The target is a DUF4440 domain-containing protein from Xanthomonadales.

Target sequence: MKPGLPLAVLLFATGLAHARDAAQDRRELLRAEAVLCHAFEVGDAATLGKGLTRDFTLTDSRGQVTDRAQNLDEVAKREPSYEMFRNHGQQVRLYGDAAIITGITSIKGHAGGAAFTGDFQYTDTWVRRDGHWVLAASHASRLAK

Starting minibinder sequence: MTEEERAEEFLRSLRAFMKILRQIFGPLPNPDEMSPEERQEYEEMMRSFREAVEERAREARRE

All structures and binding effects described here are predicted by computation, and none is measured.

## Trial 1: Met45

Changing binder methionine 45 to phenylalanine, in helix 2, is computed to be favorable. Met45 rests against target Phe116, while the ring also reaches target Ala114 and Ala115, and binder Ala16 gains contact with target Ala111. A broad aromatic face probably covers this nonpolar patch more fully. The variant becomes the incumbent.

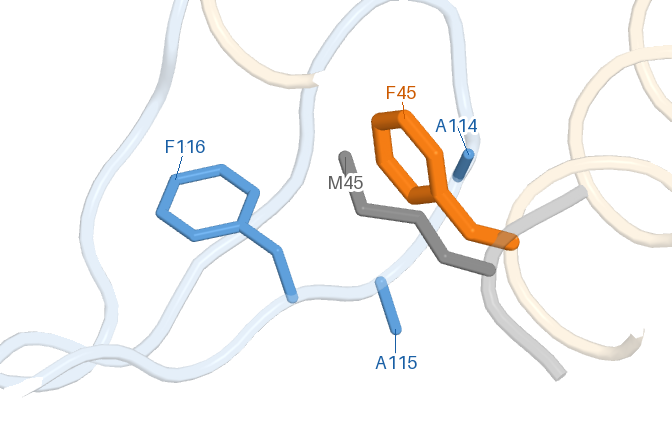
Methionine 45 to phenylalanine, with the old side chain gray, the new one orange, and target Ala114, Ala115 and Phe116 blue. Only one of the repeated predictions is pictured each time, with dashes for its possible hydrogen bonds; the text follows the consensus of the predictions, so the two can differ.

## Trial 2: Glu37 and Glu41

Helix 2 takes two edits, glutamate 37 to aspartate and glutamate 41 to lysine. Predicted affinity is far lower, and both are dropped. The variant cannot be placed reliably on the target. Binder Glu37 has no steady target contact, but Glu41 forms a salt bridge with target Lys145. Charge reversal there is the likelier cause, though neither edit is isolated.

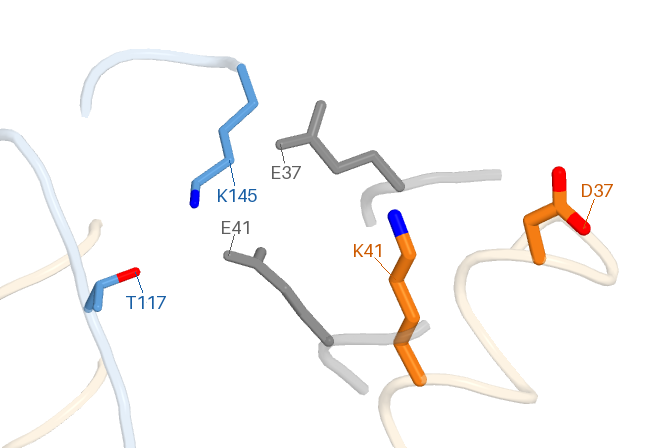
Glutamate 41 to lysine and glutamate 37 to aspartate, overlaid on the incumbent's pose, with target Thr117 and Lys145.

## Trial 3: Phe49

The predicted effect of phenylalanine 49 to methionine, in helix 2, is strongly negative. Binder Phe49 lies against target loop residue Gly112, and with methionine no dependable binding arrangement emerges. A flat ring may suit the exposed glycine backbone better than a flexible chain does. Phe49 stays.

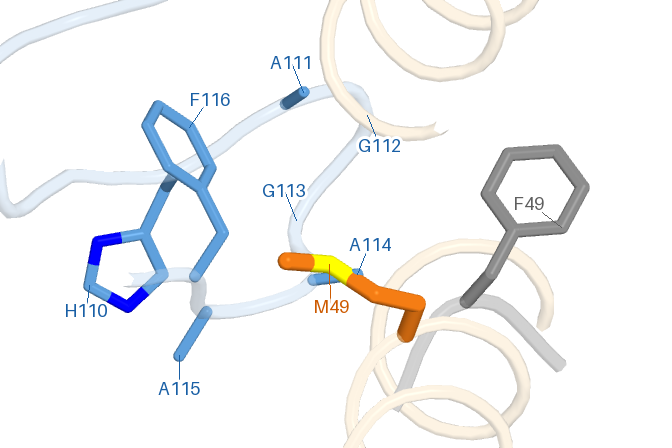
Phenylalanine 49 to methionine, overlaid on the incumbent's pose, with target His110 through Phe116.

## Trial 4: Arg22

With arginine 22 changed to tyrosine in helix 1, the binder is superior by the score and becomes the incumbent. The arginine pairs with target Asp60 and touches target Arg62 and Gln64; tyrosine contacts only Arg62. Binder Lys19 also gains contact with that arginine, while binder Ile20, Ile24 and Pro27 lose some packing. Putting a neutral ring beside the positive Arg62 apparently outweighs the lost salt bridge.

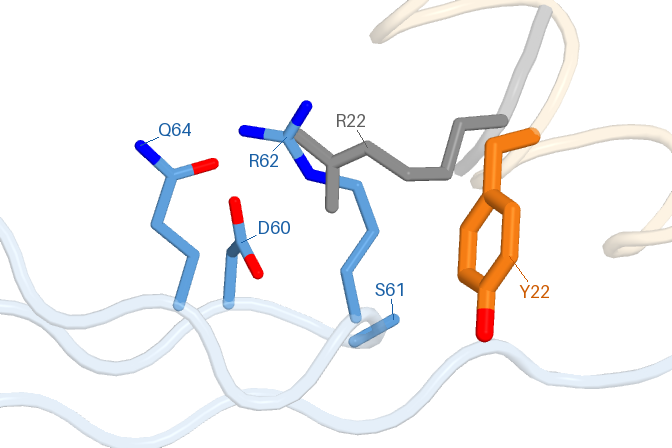
Arginine 22 to tyrosine, with target Asp60, Ser61, Arg62 and Gln64.

## Trial 5: Ala52

Changing alanine 52 to serine, in helix 2, leaves predicted affinity about level. Alanine only grazes target Gly112 and Gly113, whereas serine hydrogen-bonds to the Gly112 backbone. The bond may merely repay the cost of taking the hydroxyl out of water. The incumbent stands.

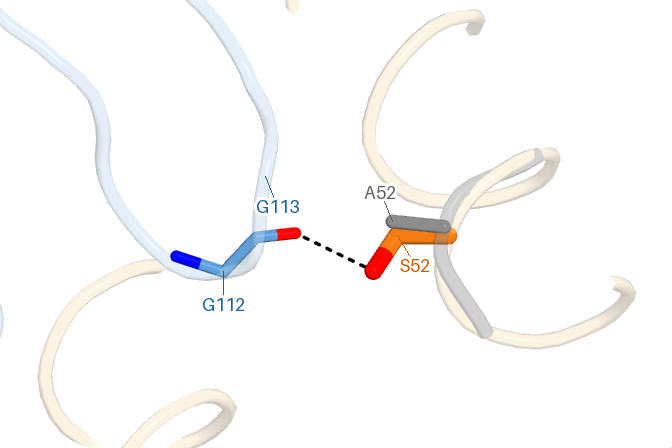
Alanine 52 to serine, with target Gly112 and Gly113.

## Trial 6: Gln23

Editing glutamine 23 to methionine, in helix 1, gives higher predicted affinity and is carried forward. Glutamine contacts target Phe120. Methionine keeps that contact, adds packing against target Asp60 and Arg62, and makes a backbone hydrogen bond to target Ser61. Binder Ile20 also regains target Pro80. A flexible nonpolar chain plausibly fits better between the aromatic ring and its neighbors.

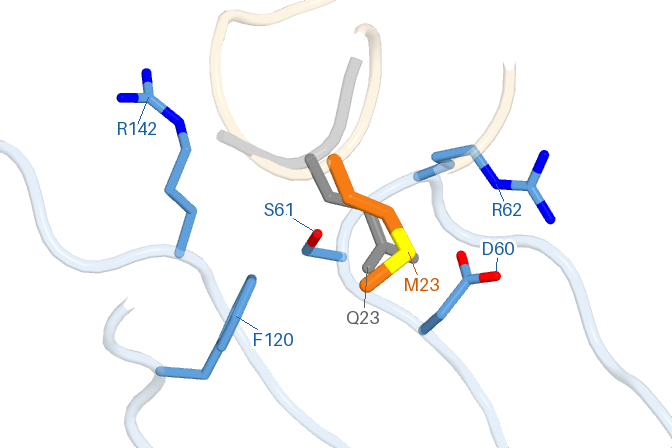
Glutamine 23 to methionine, with target Asp60, Ser61, Arg62 and Phe120.

## Trial 7: Lys19

The helix 1 edit of lysine 19 to arginine is computed to be highly unfavorable and is discarded. Both side chains form a salt bridge with target Glu74, but only lysine lies against target Arg62, despite their like charges. Binder Met23 also loses target Asp60 and Arg62. The bulkier charged group may disturb this cluster, and new contacts from binder Tyr22 and Ile24 do not appear to compensate.

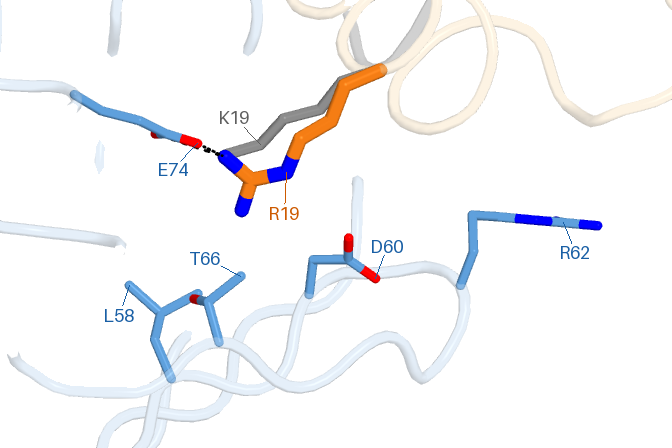
Lysine 19 to arginine, with target Asp60, Arg62 and Glu74.

## Trial 8: Ala52

Alanine 52 to serine, now in the binder carrying Met23, has an essentially neutral predicted effect. A faint touch on the target loop again becomes a hydrogen bond to the backbone of Gly112, and binder Glu38 gains contact with target Lys145. These additions bring no clear benefit, so Ala52 remains.

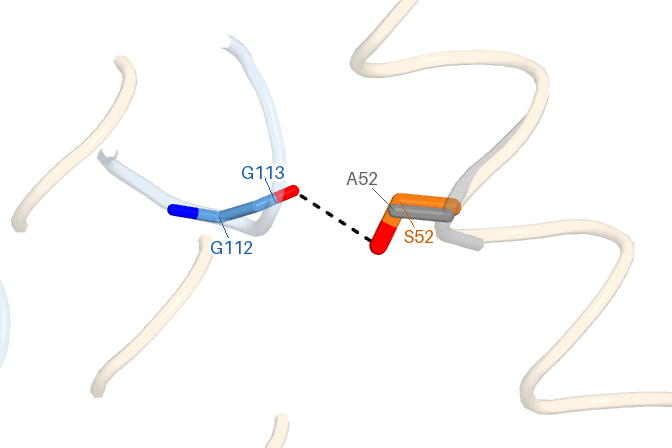
Alanine 52 to serine, beside target Gly112 and Gly113.

## Trial 9: Glu41 and Phe49

This trial combines glutamate 41 to aspartate with phenylalanine 49 to threonine. The variant is far inferior by the score and is set aside, with its placement on the target uncertain. Aspartate may be too short to hold the salt bridge to target Lys145, and threonine too small to cover target Gly112. Their shares of the loss cannot be separated.

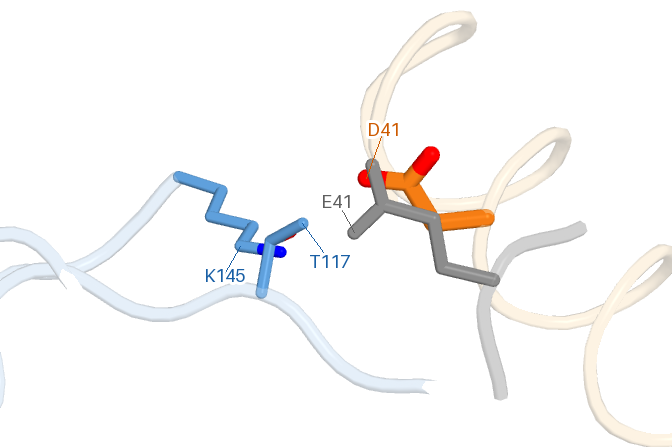
Glutamate 41 to aspartate, overlaid on the incumbent's pose, with target Thr117 and Lys145.

## Trial 10: Tyr22 and Phe49

The edits are tyrosine 22 to glutamate and phenylalanine 49 to glutamate. Their joint predicted effect is strongly negative, and neither is kept. The rings that meet target Arg62 and Gly112 are both gone, and no trustworthy complex is modelled. This fits the earlier losses on replacing binder Phe49, although position 22 may contribute.

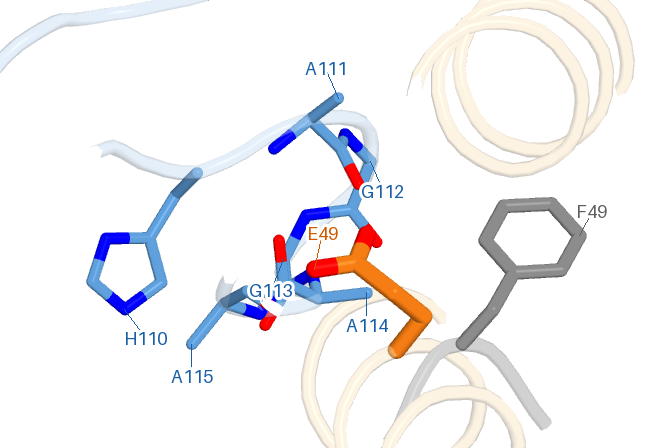
Phenylalanine 49 to glutamate, overlaid on the incumbent's pose, with target His110 through Ala115.

## Trial 11: Tyr22

Reverting tyrosine 22 to arginine makes predicted affinity much lower. Arginine restores the salt bridge to target Asp60, touches target Arg62 and hydrogen-bonds to target Gln64, yet binder Lys19 and Met23 both lose their packing against Arg62. That shared packing seems to matter more than the added polar bonds. Tyr22 is retained.

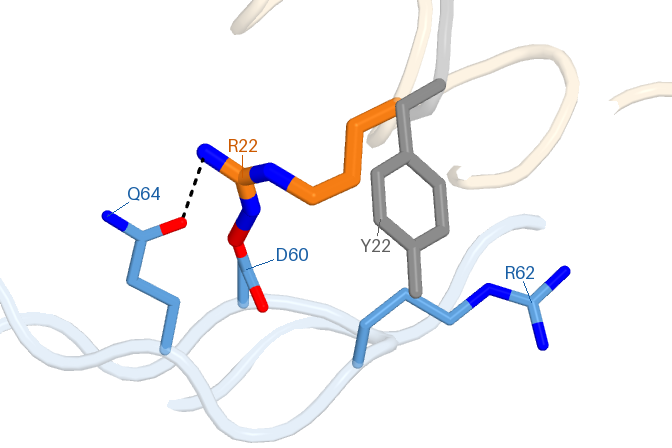
Tyrosine 22 to arginine, with target Asp60, Arg62 and Gln64.

## Trial 12: Ser48

Serine 48 to asparagine, in helix 2, is computed to be roughly neutral. Either side chain sits against target Ala114, and the larger amide finds no new partner. The incumbent is unchanged.

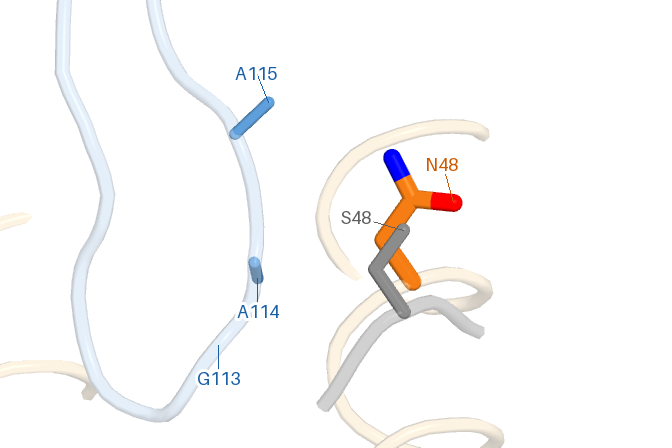
Serine 48 to asparagine, with target Gly113, Ala114 and Ala115.

## Trial 13: Phe25 and Glu38

Phenylalanine 25 to glutamate in helix 1 accompanies glutamate 38 to leucine in helix 2. The pair is computed to be very unfavorable and is dropped. Both original residues only brush target Arg142, and the variant has no reliable docking position, so the contacts do not explain the result. A disturbance of the binder's own fold is possible.

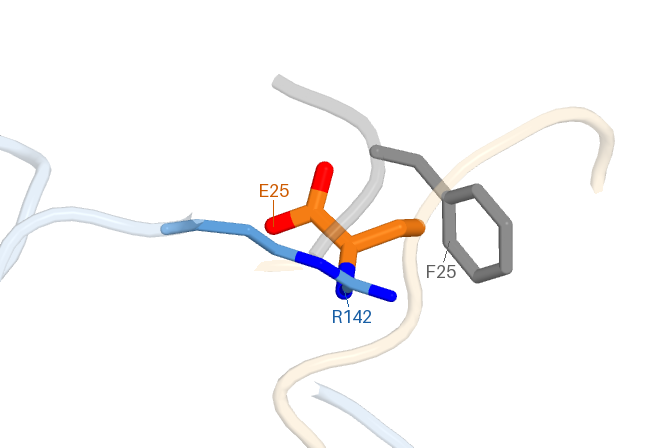
Phenylalanine 25 to glutamate, overlaid on the incumbent's pose, with target Arg142.

## Trial 14: Ala16 and Ser48

Alanine 16 to serine in helix 1 accompanies serine 48 to glycine in helix 2. The predicted effect is positive, and both enter the incumbent. Binder Ala16 touches target Glu79 and Pro80, while Ser16 concentrates on Glu79 and hydrogen-bonds to it. Position 48 goes from packing against target Ala114 to skimming it and Gly113, and binder Phe45 gains target Ala111. The new bond, extra room near the target loop, or both could be responsible.

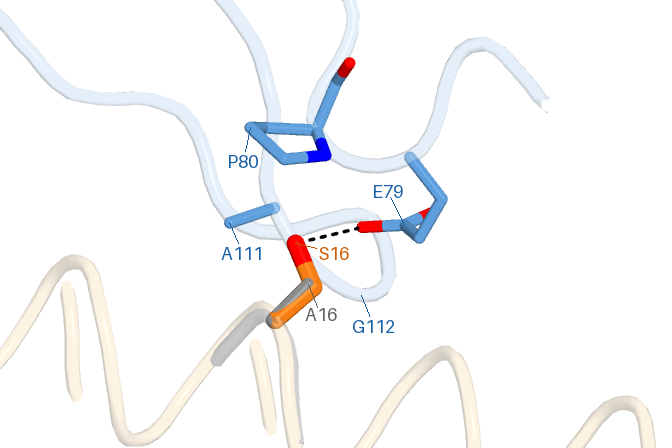
Alanine 16 to serine, with target Glu79, Pro80, Ala111 and Gly112.

## Trial 15: Tyr22 and Ile24

Changing tyrosine 22 to arginine and isoleucine 24 to methionine gives a binder that is inferior by the score. Met24 keeps isoleucine's contact with target Phe116 and adds target Arg142, while Arg22 pairs with target Asp60. However, binder Lys19 and Met23 lose target Arg62, as in trial 11, and binder Ile20 loses target Pro80. This points to the arginine and leaves methionine's own effect unknown. Neither edit is kept.

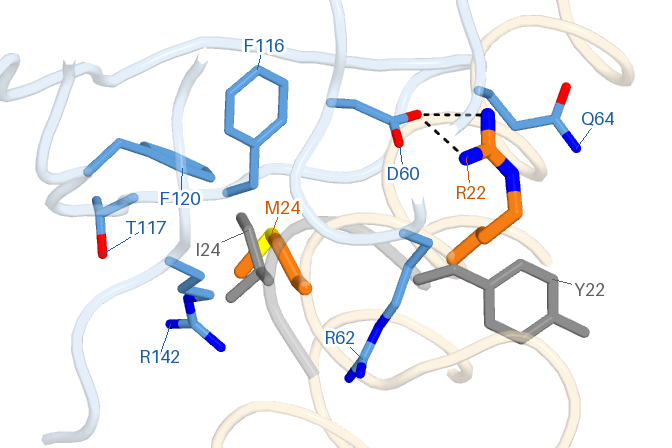
Isoleucine 24 to methionine and tyrosine 22 to arginine, with target Asp60, Arg62, Phe116 and Arg142.

## Trial 16: Lys19

When lysine 19 is changed to arginine in the current incumbent, predicted affinity is lower. The salt bridge to target Glu74 survives, but binder positions 19 and 23 both lose target Arg62. Binder Met23 also gives up its hydrogen bond to target Ser61, and binder Phe45 loses target Ala111. As in trial 7, shape seems to matter as well as charge. Lys19 stays.

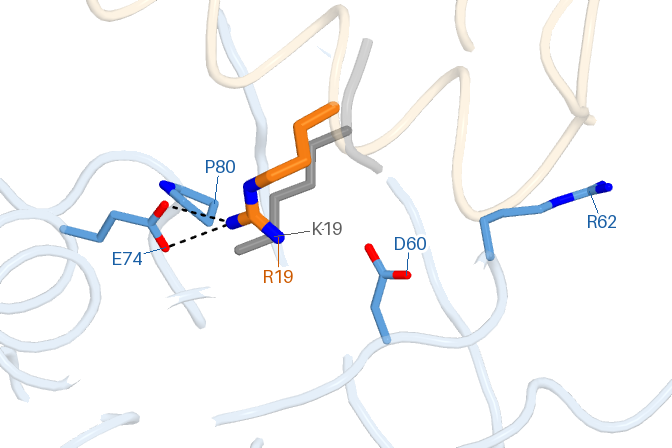
Lysine 19 to arginine, with target Asp60, Arg62, Glu74 and Pro80.

## The best design and what the target favors

The best design is the incumbent from trial 14, which is far superior to the start by the score. It carries Ser16, Tyr22, Met23, Phe45 and Gly48, and its interface is predicted with confidence.

Final sequence: MTEEERAEEFLRSLRSFMKILYMIFGPLPNPDEMSPEERQEYEEFMRGFREAVEERAREARRE

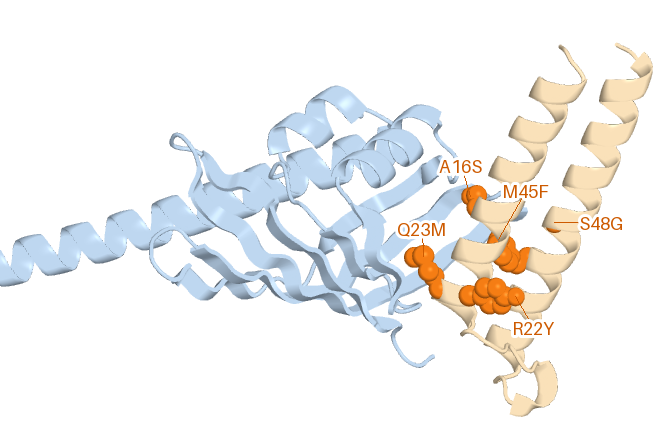
The whole final complex, with the target pale blue, the binder pale orange and side chains that differ from the start as orange spheres.

On helix 1, the predictions favor a cluster around target Arg62: lysine at binder position 19, also paired with target Glu74; a neutral aromatic ring at 22; and a flexible nonpolar chain at 23, reaching target Asp60 and Phe120. Arginine at 19 or 22 is disfavored even though it forms salt bridges.

Along target Ala111 to Phe116, they favor nonpolar cover, with phenylalanine at binder positions 45 and 49. Binder Phe17, Ile20 and Ile24 share this surface, though none is edited alone. Serine at 16, bonding to target Glu79, and glycine at 48 are supported only as a pair.

The predictions also favor keeping binder Glu41 opposite target Lys145 and leaving binder Phe25 and Glu38 in place, although that evidence comes from combined edits. Every variant lacking binder Phe49 is computed to fare far worse, and an extra hydrogen bond from position 52 brings no clear predicted gain.